# Nanobody edits at the surface of a Bacillota NAD(FAD)-dependent dehydrogenase

The starting design is a 121-residue nanobody set against a helix and a neighbouring strand of an NAD(FAD)-dependent dehydrogenase from Bacillota, possibly a single domain of that protein. All structures are computed, and every change in binding reflects how a model judges the predicted interface, with nothing measured.

Target sequence: MTKERKLTCIVCPVGCGIKLTYDADRREILSVTGNQCKRGAAYAADEVFAPKRVLTTTVRVEDGFLPVVPVRTAQPIPKEKIWDALKELAALQIKAPVAYHQVICPDVAGTGVAVIAERPLPAETEEKAG

Starting nanobody: QVQLVESGGGSVQAGGSLRLSCAASGVTDNIDAEGWFRQAPGKQREFVAAIEIDDGKPYYADSVKGRFTITRDNAKNTMYLQMDSLKPEDTAVYYCNALWLDSSGGYHPYWGQGTQVTVSS

Predicted starting complex, target first:
């Protein structure tokens, strides 16, 4: 079945508007227009047939200045793995302090991709009880 | 900013049916996919089903395949979960989820407050 799709290419600074046609059953690109960089056709094929996304969320932190720290996948992961990644990260609780780019999970959802902290998070300052 | 409101939960006998709804509001144009998770008492939240906004492609957990059907009315920004042949093990709080796609290709999840489904034997 032949389908058409419009994409904005993100592999170069120009941000080309790409129009492509493809055979969904054969998983085959039939035409690509609008790309100005050599990698535009490969980008279009990946987005249609094997889309990947960065997941940005929070993870619970014990004894932190704040109760959560923002995290992200270090690289894009397959779109179909996002749901497994959300489940895994929602079950985690880590201890403060958290360093910038600290590895929270080294292999999220079996993807081989780490989840890292996007900001440092210091430990909660203890105050002496009277 | 996206808000999600679930409805349609309730109690039903085993073998019965329920239909859950999740209405999305706010900055909804960037929602790329939506889904359902559930959490039973004393258990971790688990994936149930998801749907891609653009082409309506559904995904199901093995435990619900053939019994649950996910659909979306894009004009109403409302996702539905038709749950048939319900079993007591389907008892849980059901949460809707939306994956908001930023301009850099990153997903930001948003969650609803949850709706209770109870299936009696």
């Amino acid at each position: 079945m032949t389908k058409e799709r419009k994409l904005t290419c993100i592999v170069c600074p120009v941000g080309c508007g790409i129009k492509l046609t493809y055979d969904a059953d054969r998983r085959e690109i039939l035409s690509v227009t609008g790309n100005q960089c050599k990698r535009g056709a490969a980008y279009a094929a990946d987005e249609v047939f094997a889309p990947k996304r960065v997941l940005t969320t929070t993870v619970r932190v014990e004894d932190g200045f704040l109760p959560v720290v923002p995290v992200r996948t270090a690289q894009p992961i397959p779109k179909e793995k996002i749901w497994d990644a959300l489940k895994e990260l929602a079950a985690l609780q880590i201890k403060a302090p958290v360093a910038y780019h600290q590895v929270i999970c080294p292999d999220v959802a079996g993807t081989g991709v780490a989840v890292i902290a996007e900001r440092p998070l210091p430990a909660e300052t203890e105050e002496k009880a009277g | 900013q996206v808000q999600l409101v679930e409805s349609g939960g309730g109690s039903v006998q085993a073998g019965g049916s329920l239909r859950l709804s999740c209405a999305a509001s706010g900055v909804t144009d960037n929602i790329d996919a939506e889904g359902w998770f559930r959490q039973a008492p004393g258990k971790q939240r688990e994936f149930v089903a998801a749907i891609e906004i653009d082409d309506g492609k559904p995904y199901y957990a093995d435990s619900v395949k053939g019994r649950f059907t996910i659909t979306r009315d894009n004009a109403k920004n409302t996702m539905y979960l038709q749950m048939d042949s319900l079993k007591p093990e389907d008892t849980a709080v059901y949460y809707c989820n939306a994956l908001w796609l930023d301009s850099s290709g990153g997903y930001h999840p948003y969650w609803g407050q949850g709706t209770q489904v109870t299936v009696s034997s």

Residues are numbered sequentially along each chain, without an antibody numbering scheme. The binder's Ala33, Phe37, Phe47, Ala50 and Leu99 gather around Trp83 on the target helix. Its CDR3 loop runs beside the target strand, where Gly105 and Tyr107 form backbone hydrogen bonds. Binder Asp32 and Glu52 make salt bridges to a basic patch formed by target Arg53 and Lys79. Each design is compared with the baseline, the best design up to that point.

## The basic patch

The first design combines aspartate 32 to glycine in CDR1 with tyrosine 107 to phenylalanine in CDR3. Asp32 pairs with target Arg53 and Lys79, while Tyr107 lies against target Arg53, Leu55, Lys79 and Ile82. The pair is predicted to weaken binding and is dropped. The model cannot place this binder reliably. Losing the acid's attraction to the patch may contribute, but the effects of the edits cannot be separated.

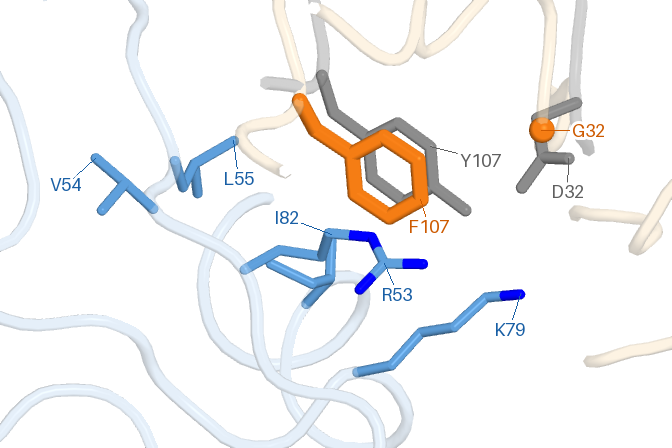
Aspartate 32 to glycine and tyrosine 107 to phenylalanine near target Arg53, Leu55, Lys79 and Ile82, with old side chains in gray, new ones in orange and target residues in blue. The close-ups each come from a single predicted structure, whose polar contacts are dashed; some don't hold up in repeat predictions, and the text doesn't count them.

In CDR2, glutamate 52 to aspartate shortens a side chain that rests against target Lys79 and forms a salt bridge with it. This design comes out ahead in the prediction and becomes the baseline. Asp52 keeps the salt bridge without the packing contact. A shorter, less flexible acid may hold the same charge pair at a lower cost in mobility.

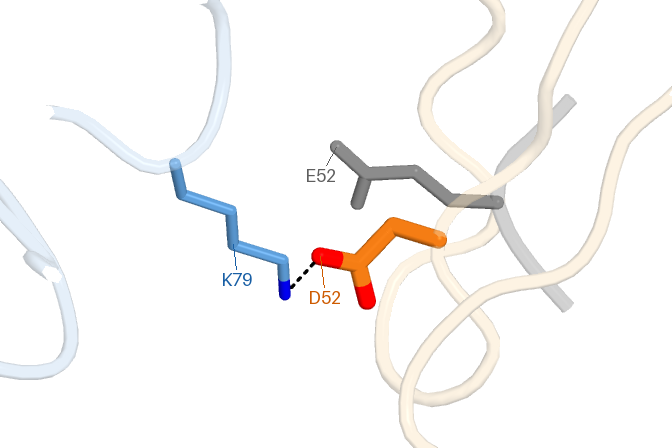
Glutamate 52 to aspartate beside target Lys79.

Leucine 101 to tryptophan alters a CDR3 residue in contact with target Arg53. The design is predicted to bind far more weakly, and the leucine stays. No dependable pose emerges, so the cause is uncertain, though the large indole ring may crowd the arginine or disturb the loop.

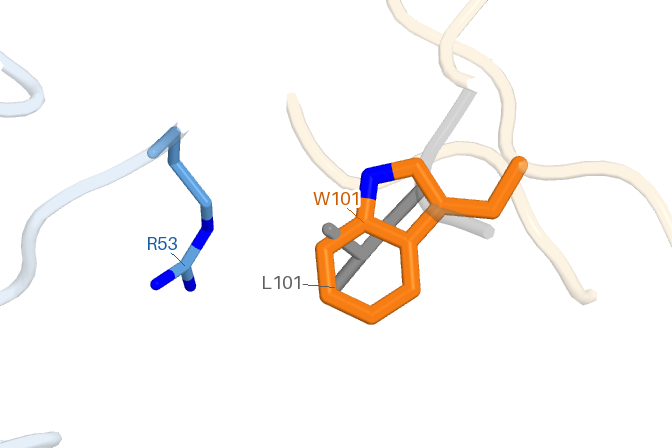
Leucine 101 to tryptophan near target Arg53, with the variant overlaid on the baseline's pose.

## Along the strand and the helix

Binder Pro109 touches Thr57 on the target strand and Leu86 on the helix. Proline 109 to tyrosine is predicted to be damaging and is not retained. The placement of the binder becomes uncertain, perhaps because an aromatic ring is too bulky for the space between strand and helix.

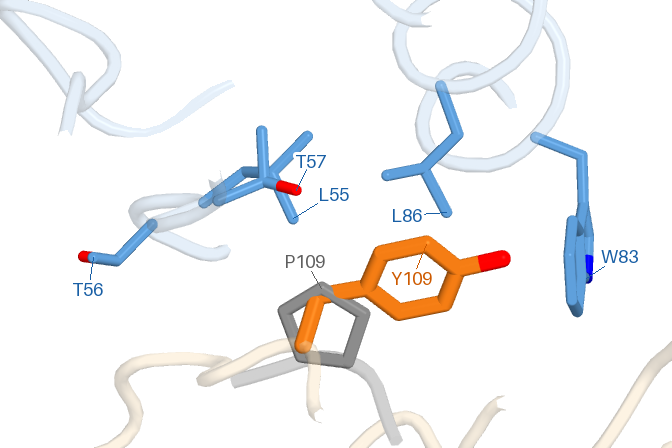
Proline 109 to tyrosine among target Thr56, Thr57, Trp83 and Leu86.

Tyrosine 59 to phenylalanine removes the hydroxyl from a CDR2 ring that leans on target Glu80 and Trp83. By the model, this design is less likely to bind, so the baseline stands. It has no trustworthy pose from which to read a cause. The position may prefer a side chain with some polarity next to the glutamate.

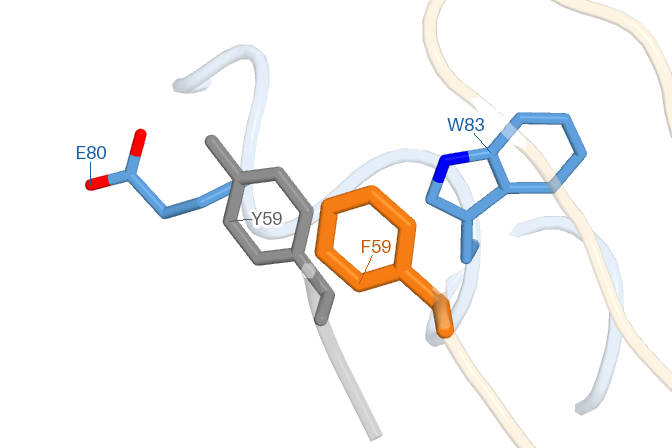
Tyrosine 59 to phenylalanine beside target Glu80 and Trp83.

The next design pairs tyrosine 59 to threonine with glycine 106 to tryptophan. The tyrosine meets target Glu80 and Trp83 as before, and the CDR3 glycine only grazes target Val54. Together the edits are predicted to be advantageous, and both enter the baseline. Thr59 makes no lasting contact with the target, whereas Trp106 spreads across target Val54, Thr56 and Arg72. A broad ring can cover the nonparts of these side chains that glycine leaves exposed, which plausibly explains the gain, although neither edit is tested alone.

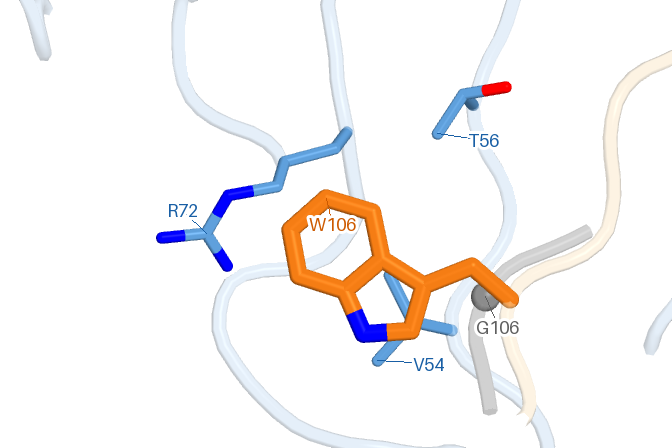
Glycine 106 to tryptophan with target Val54, Thr56 and Arg72.

Proline 109 to asparagine replaces a binder residue that now sits against target Thr56 and Thr57. The edit is predicted to strengthen binding greatly and is carried forward. Asn109 forms a backbone-to-backbone hydrogen bond with target Thr56, hydrogen bonds to Thr57, and fits against Thr57 and Leu86. Proline lacks a backbone NH, so replacing it probably lets CDR3 pair further along the strand. Tyrosine also offers that NH, which suggests that asparagine's compact, polar side chain matters too.

Other contacts shift in this design. The binder's framework residues Phe37 and Arg45 reach target Ala90, and its Tyr107 gains contact with Lys79. The salt bridges from binder Asp32 and Asp52 disappear, so this pose evidently does not depend on them.

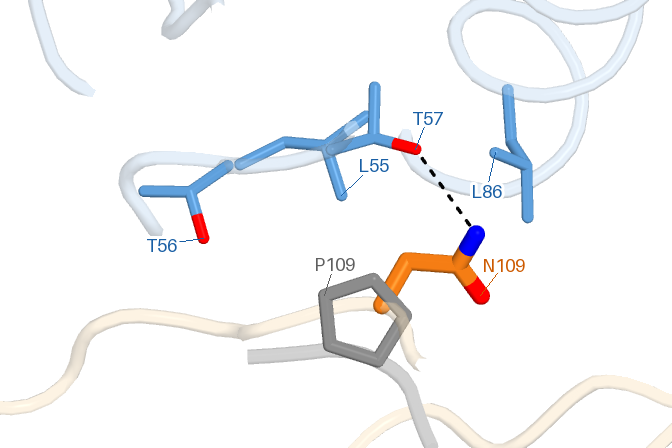
Proline 109 to asparagine with target Leu55, Thr56, Thr57 and Leu86.

## The rim and the centre of the interface

Leucine 101 to valine trims a binder side chain that by now only brushes target Arg53. The edit is predicted to be tolerated, with no clear gain, and is not adopted. Val101 has no persistent target contact, and binder Tyr107 loses its contact with Lys79. This rim position seems to contribute little, even though tryptophan fits it poorly in an earlier baseline.

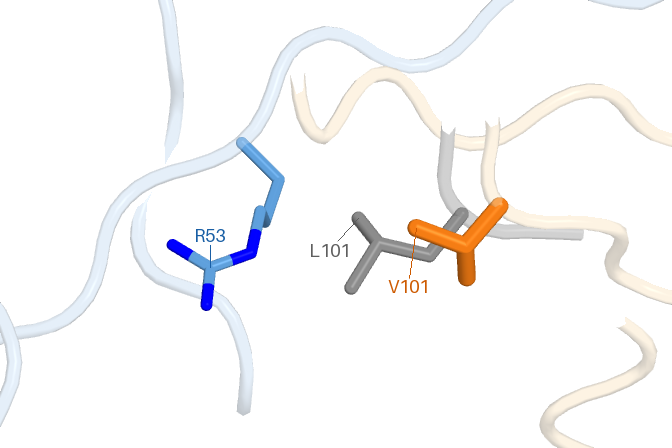
Leucine 101 to valine near target Arg53.

Glycine 35 to tyrosine is combined with leucine 99 to isoleucine. Binder Gly35 lies just within reach of target Trp83, and Leu99 nestles against Ile82 and Trp83. The design falls far behind in the prediction and is discarded, and the model settles on no convincing complex. A tyrosine could take up the room that Trp83 needs, or isoleucine's branching near the backbone could spoil the fit against the helix.

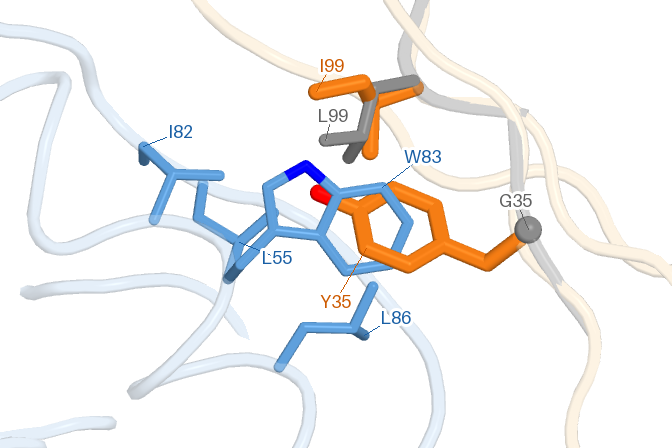
Glycine 35 to tyrosine and leucine 99 to isoleucine near target Ile82, Trp83 and Leu86, with the variant overlaid on the baseline's pose.

Aspartate 32 to glycine returns, this time with serine 103 to aspartate. Binder Asp32 now only skims target Lys79, and Ser103 has no regular target contact. Predicted binding is essentially unchanged, so the baseline remains. Neither new residue engages the target. Binder Arg45 trades its packing against Ala90 for a hydrogen bond to that residue's backbone, and binder Tyr95 hydrogen bonds to target Arg60. Binder Tyr107 loses its contact with Leu55 and a hydrogen bond to Thr56. With its salt bridges already gone, Asp32 probably has little left to contribute.

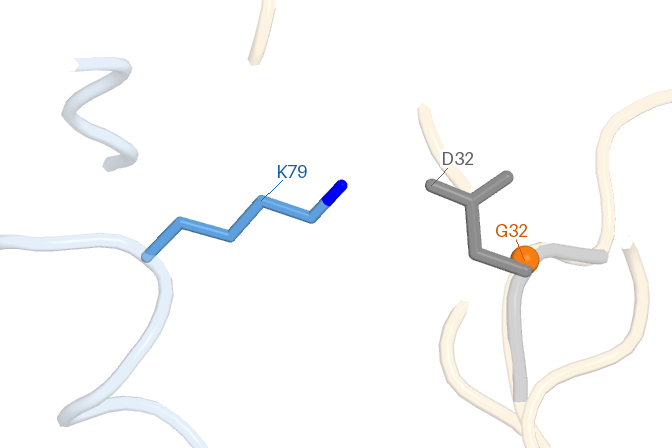
Aspartate 32 to glycine near target Lys79.

## CDR3 between the strand and the helix

Tyrosine 107 to phenylalanine is now made alone. The binder's tyrosine contacts target Arg53, Leu55, Lys79 and Ile82, pairs its backbone with those of Val54 and Thr56, and makes a further hydrogen bond from its backbone to Thr56. The design comes out level in the prediction, and the tyrosine is kept. Phe107 preserves the backbone pairing and the contacts with Arg53, Lys79 and Ile82, while giving up Leu55 and the further bond. The ring appears to matter more than its hydroxyl.

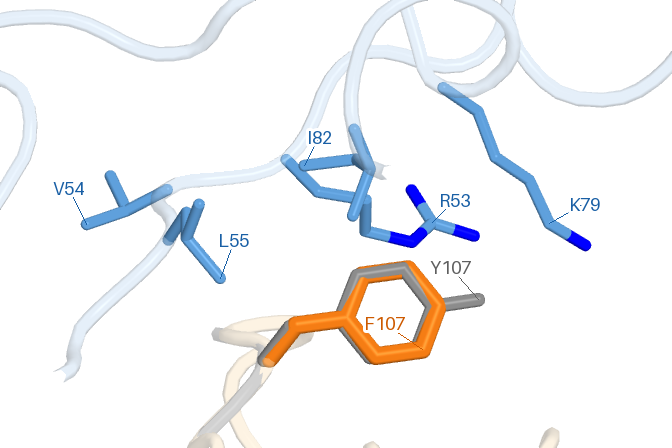
Tyrosine 107 to phenylalanine among target Arg53, Val54, Leu55, Lys79 and Ile82.

Tyrosine 107 to arginine puts a charged side chain into the same set of contacts. This design is much less likely to bind, by the model, and is set aside. Arg107 keeps the hydrogen bonds and still touches target Arg53, Lys79 and Ile82, but brings its positive charge close to Arg53 and Lys79. Repulsion is the likely cause, perhaps compounded by the loss of the ring.

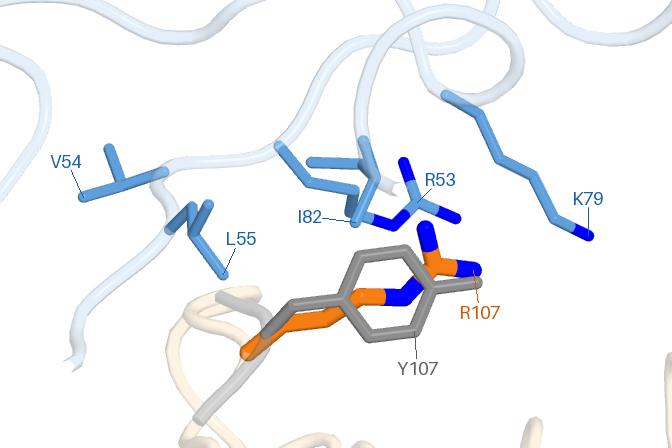
Tyrosine 107 to arginine among target Arg53, Val54, Leu55, Lys79 and Ile82.

Another design joins leucine 99 to phenylalanine with tryptophan 106 to phenylalanine. Binder Leu99 contacts target Ile82 and Trp83, and Trp106 covers Val54, Thr56 and Arg72. The combination is predicted to be severely damaging and is not kept. Phe99 extends to target Leu55 and Leu86 as well, while binder Asn97 loses contact with Trp83, and Phe106 retains only Val54. Crowding at the helix and reduced coverage of the strand could each contribute. New contacts elsewhere, including a salt bridge from binder Asp32 to target Lys79, do not compensate.

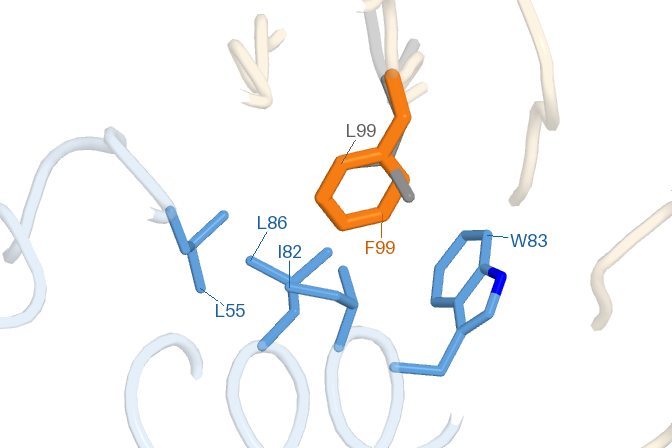
Leucine 99 to phenylalanine among target Leu55, Ile82, Trp83 and Leu86.

Leucine 99 to phenylalanine is next paired with glycine 105 to alanine. The leucine sits against target Ile82 and Trp83, and the glycine has only glancing contact with target Lys52, Arg53 and Val54. Binding is again predicted to weaken sharply, leaving the baseline in place. Ala105 touches the target as lightly as glycine does. Phe99 repeats its wider contacts, binder Asn97 again parts from Trp83, and the Asp32 salt bridge reappears. The shared pattern suggests that phenylalanine is too large here, although it is never isolated and alanine could also strain the loop.

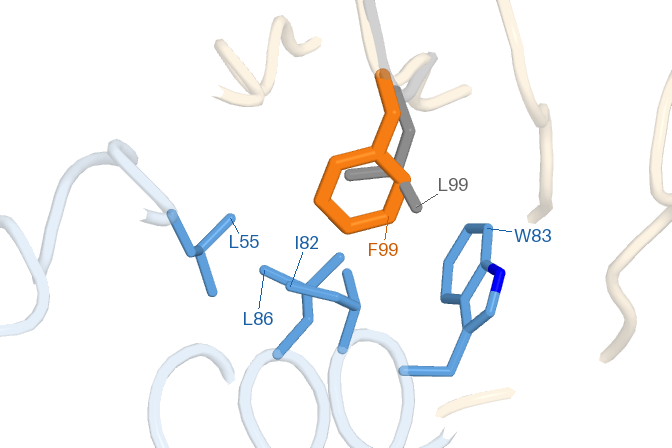
Leucine 99 to phenylalanine with target Leu55, Ile82, Trp83 and Leu86.

Asparagine 97 to threonine changes a binder residue that abuts target Trp83. The edit is predicted to be neutral and is not carried forward. Thr97 maintains the contact, while binder Arg45 gains a hydrogen bond to the backbone of target Ala90 and Leu101 settles against Arg53. Either small polar side chain seems to fit.

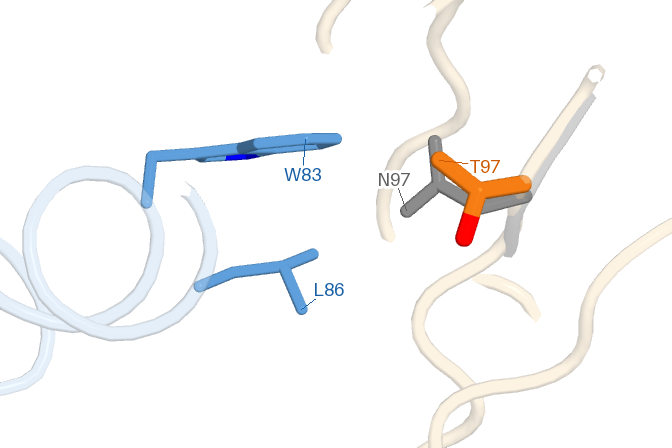
Asparagine 97 to threonine near target Trp83 and Leu86.

## The resulting interface

The best design carries glutamate 52 to aspartate, tyrosine 59 to threonine, glycine 106 to tryptophan and proline 109 to asparagine. It is predicted to bind far more tightly than the starting design, and the model is confident in its interface.

Final nanobody: QVQLVESGGGSVQAGGSLRLSCAASGVTDNIDAEGWFRQAPGKQREFVAAIDIDDGKPTYADSVKGRFTITRDNAKNTMYLQMDSLKPEDTAVYYCNALWLDSSGWYHNYWGQGTQVTVSS

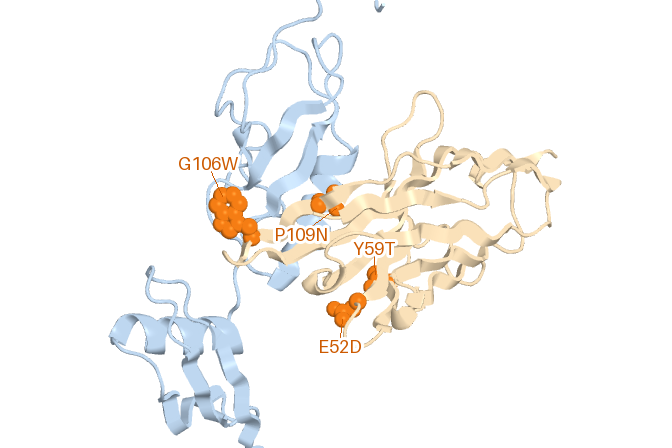
The whole final complex, with the target in pale blue, the binder in pale orange and the side chains that differ from the start as orange spheres.

## What the target asks of a binder

Along the target strand, the predictions favor a CDR3 that pairs its backbone with Val54 and Thr56. Binder position 109 does best with asparagine, which is compact and able to hydrogen bond, and less well with proline or tyrosine. Position 107 suits an uncharged aromatic ring beside target Arg53, Lys79 and Ile82. Tryptophan at 106 covers target Val54, Thr56 and Arg72, though its benefit is seen only alongside another edit.

At the helix, the predictions favor a close fit around target Trp83, supplied by binder Ala33, Phe37, Phe47, Ala50, Leu99 and asparagine or threonine at 97. Framework residues Phe37, Gln44, Arg45, Phe47 and Trp111 extend the contact over target Lys87, Ala90 and Ala91. Leu99 and Gly35 are best left alone, since every design that changes either fares much worse in the prediction, albeit always with paired edits.

The predictions disfavor a positive charge at binder position 107, tryptophan at 101 and phenylalanine at 59. Salt bridges to the target's basic patch appear dispensable once the strand pairing is extended, and additional contacts do not by themselves make a better design.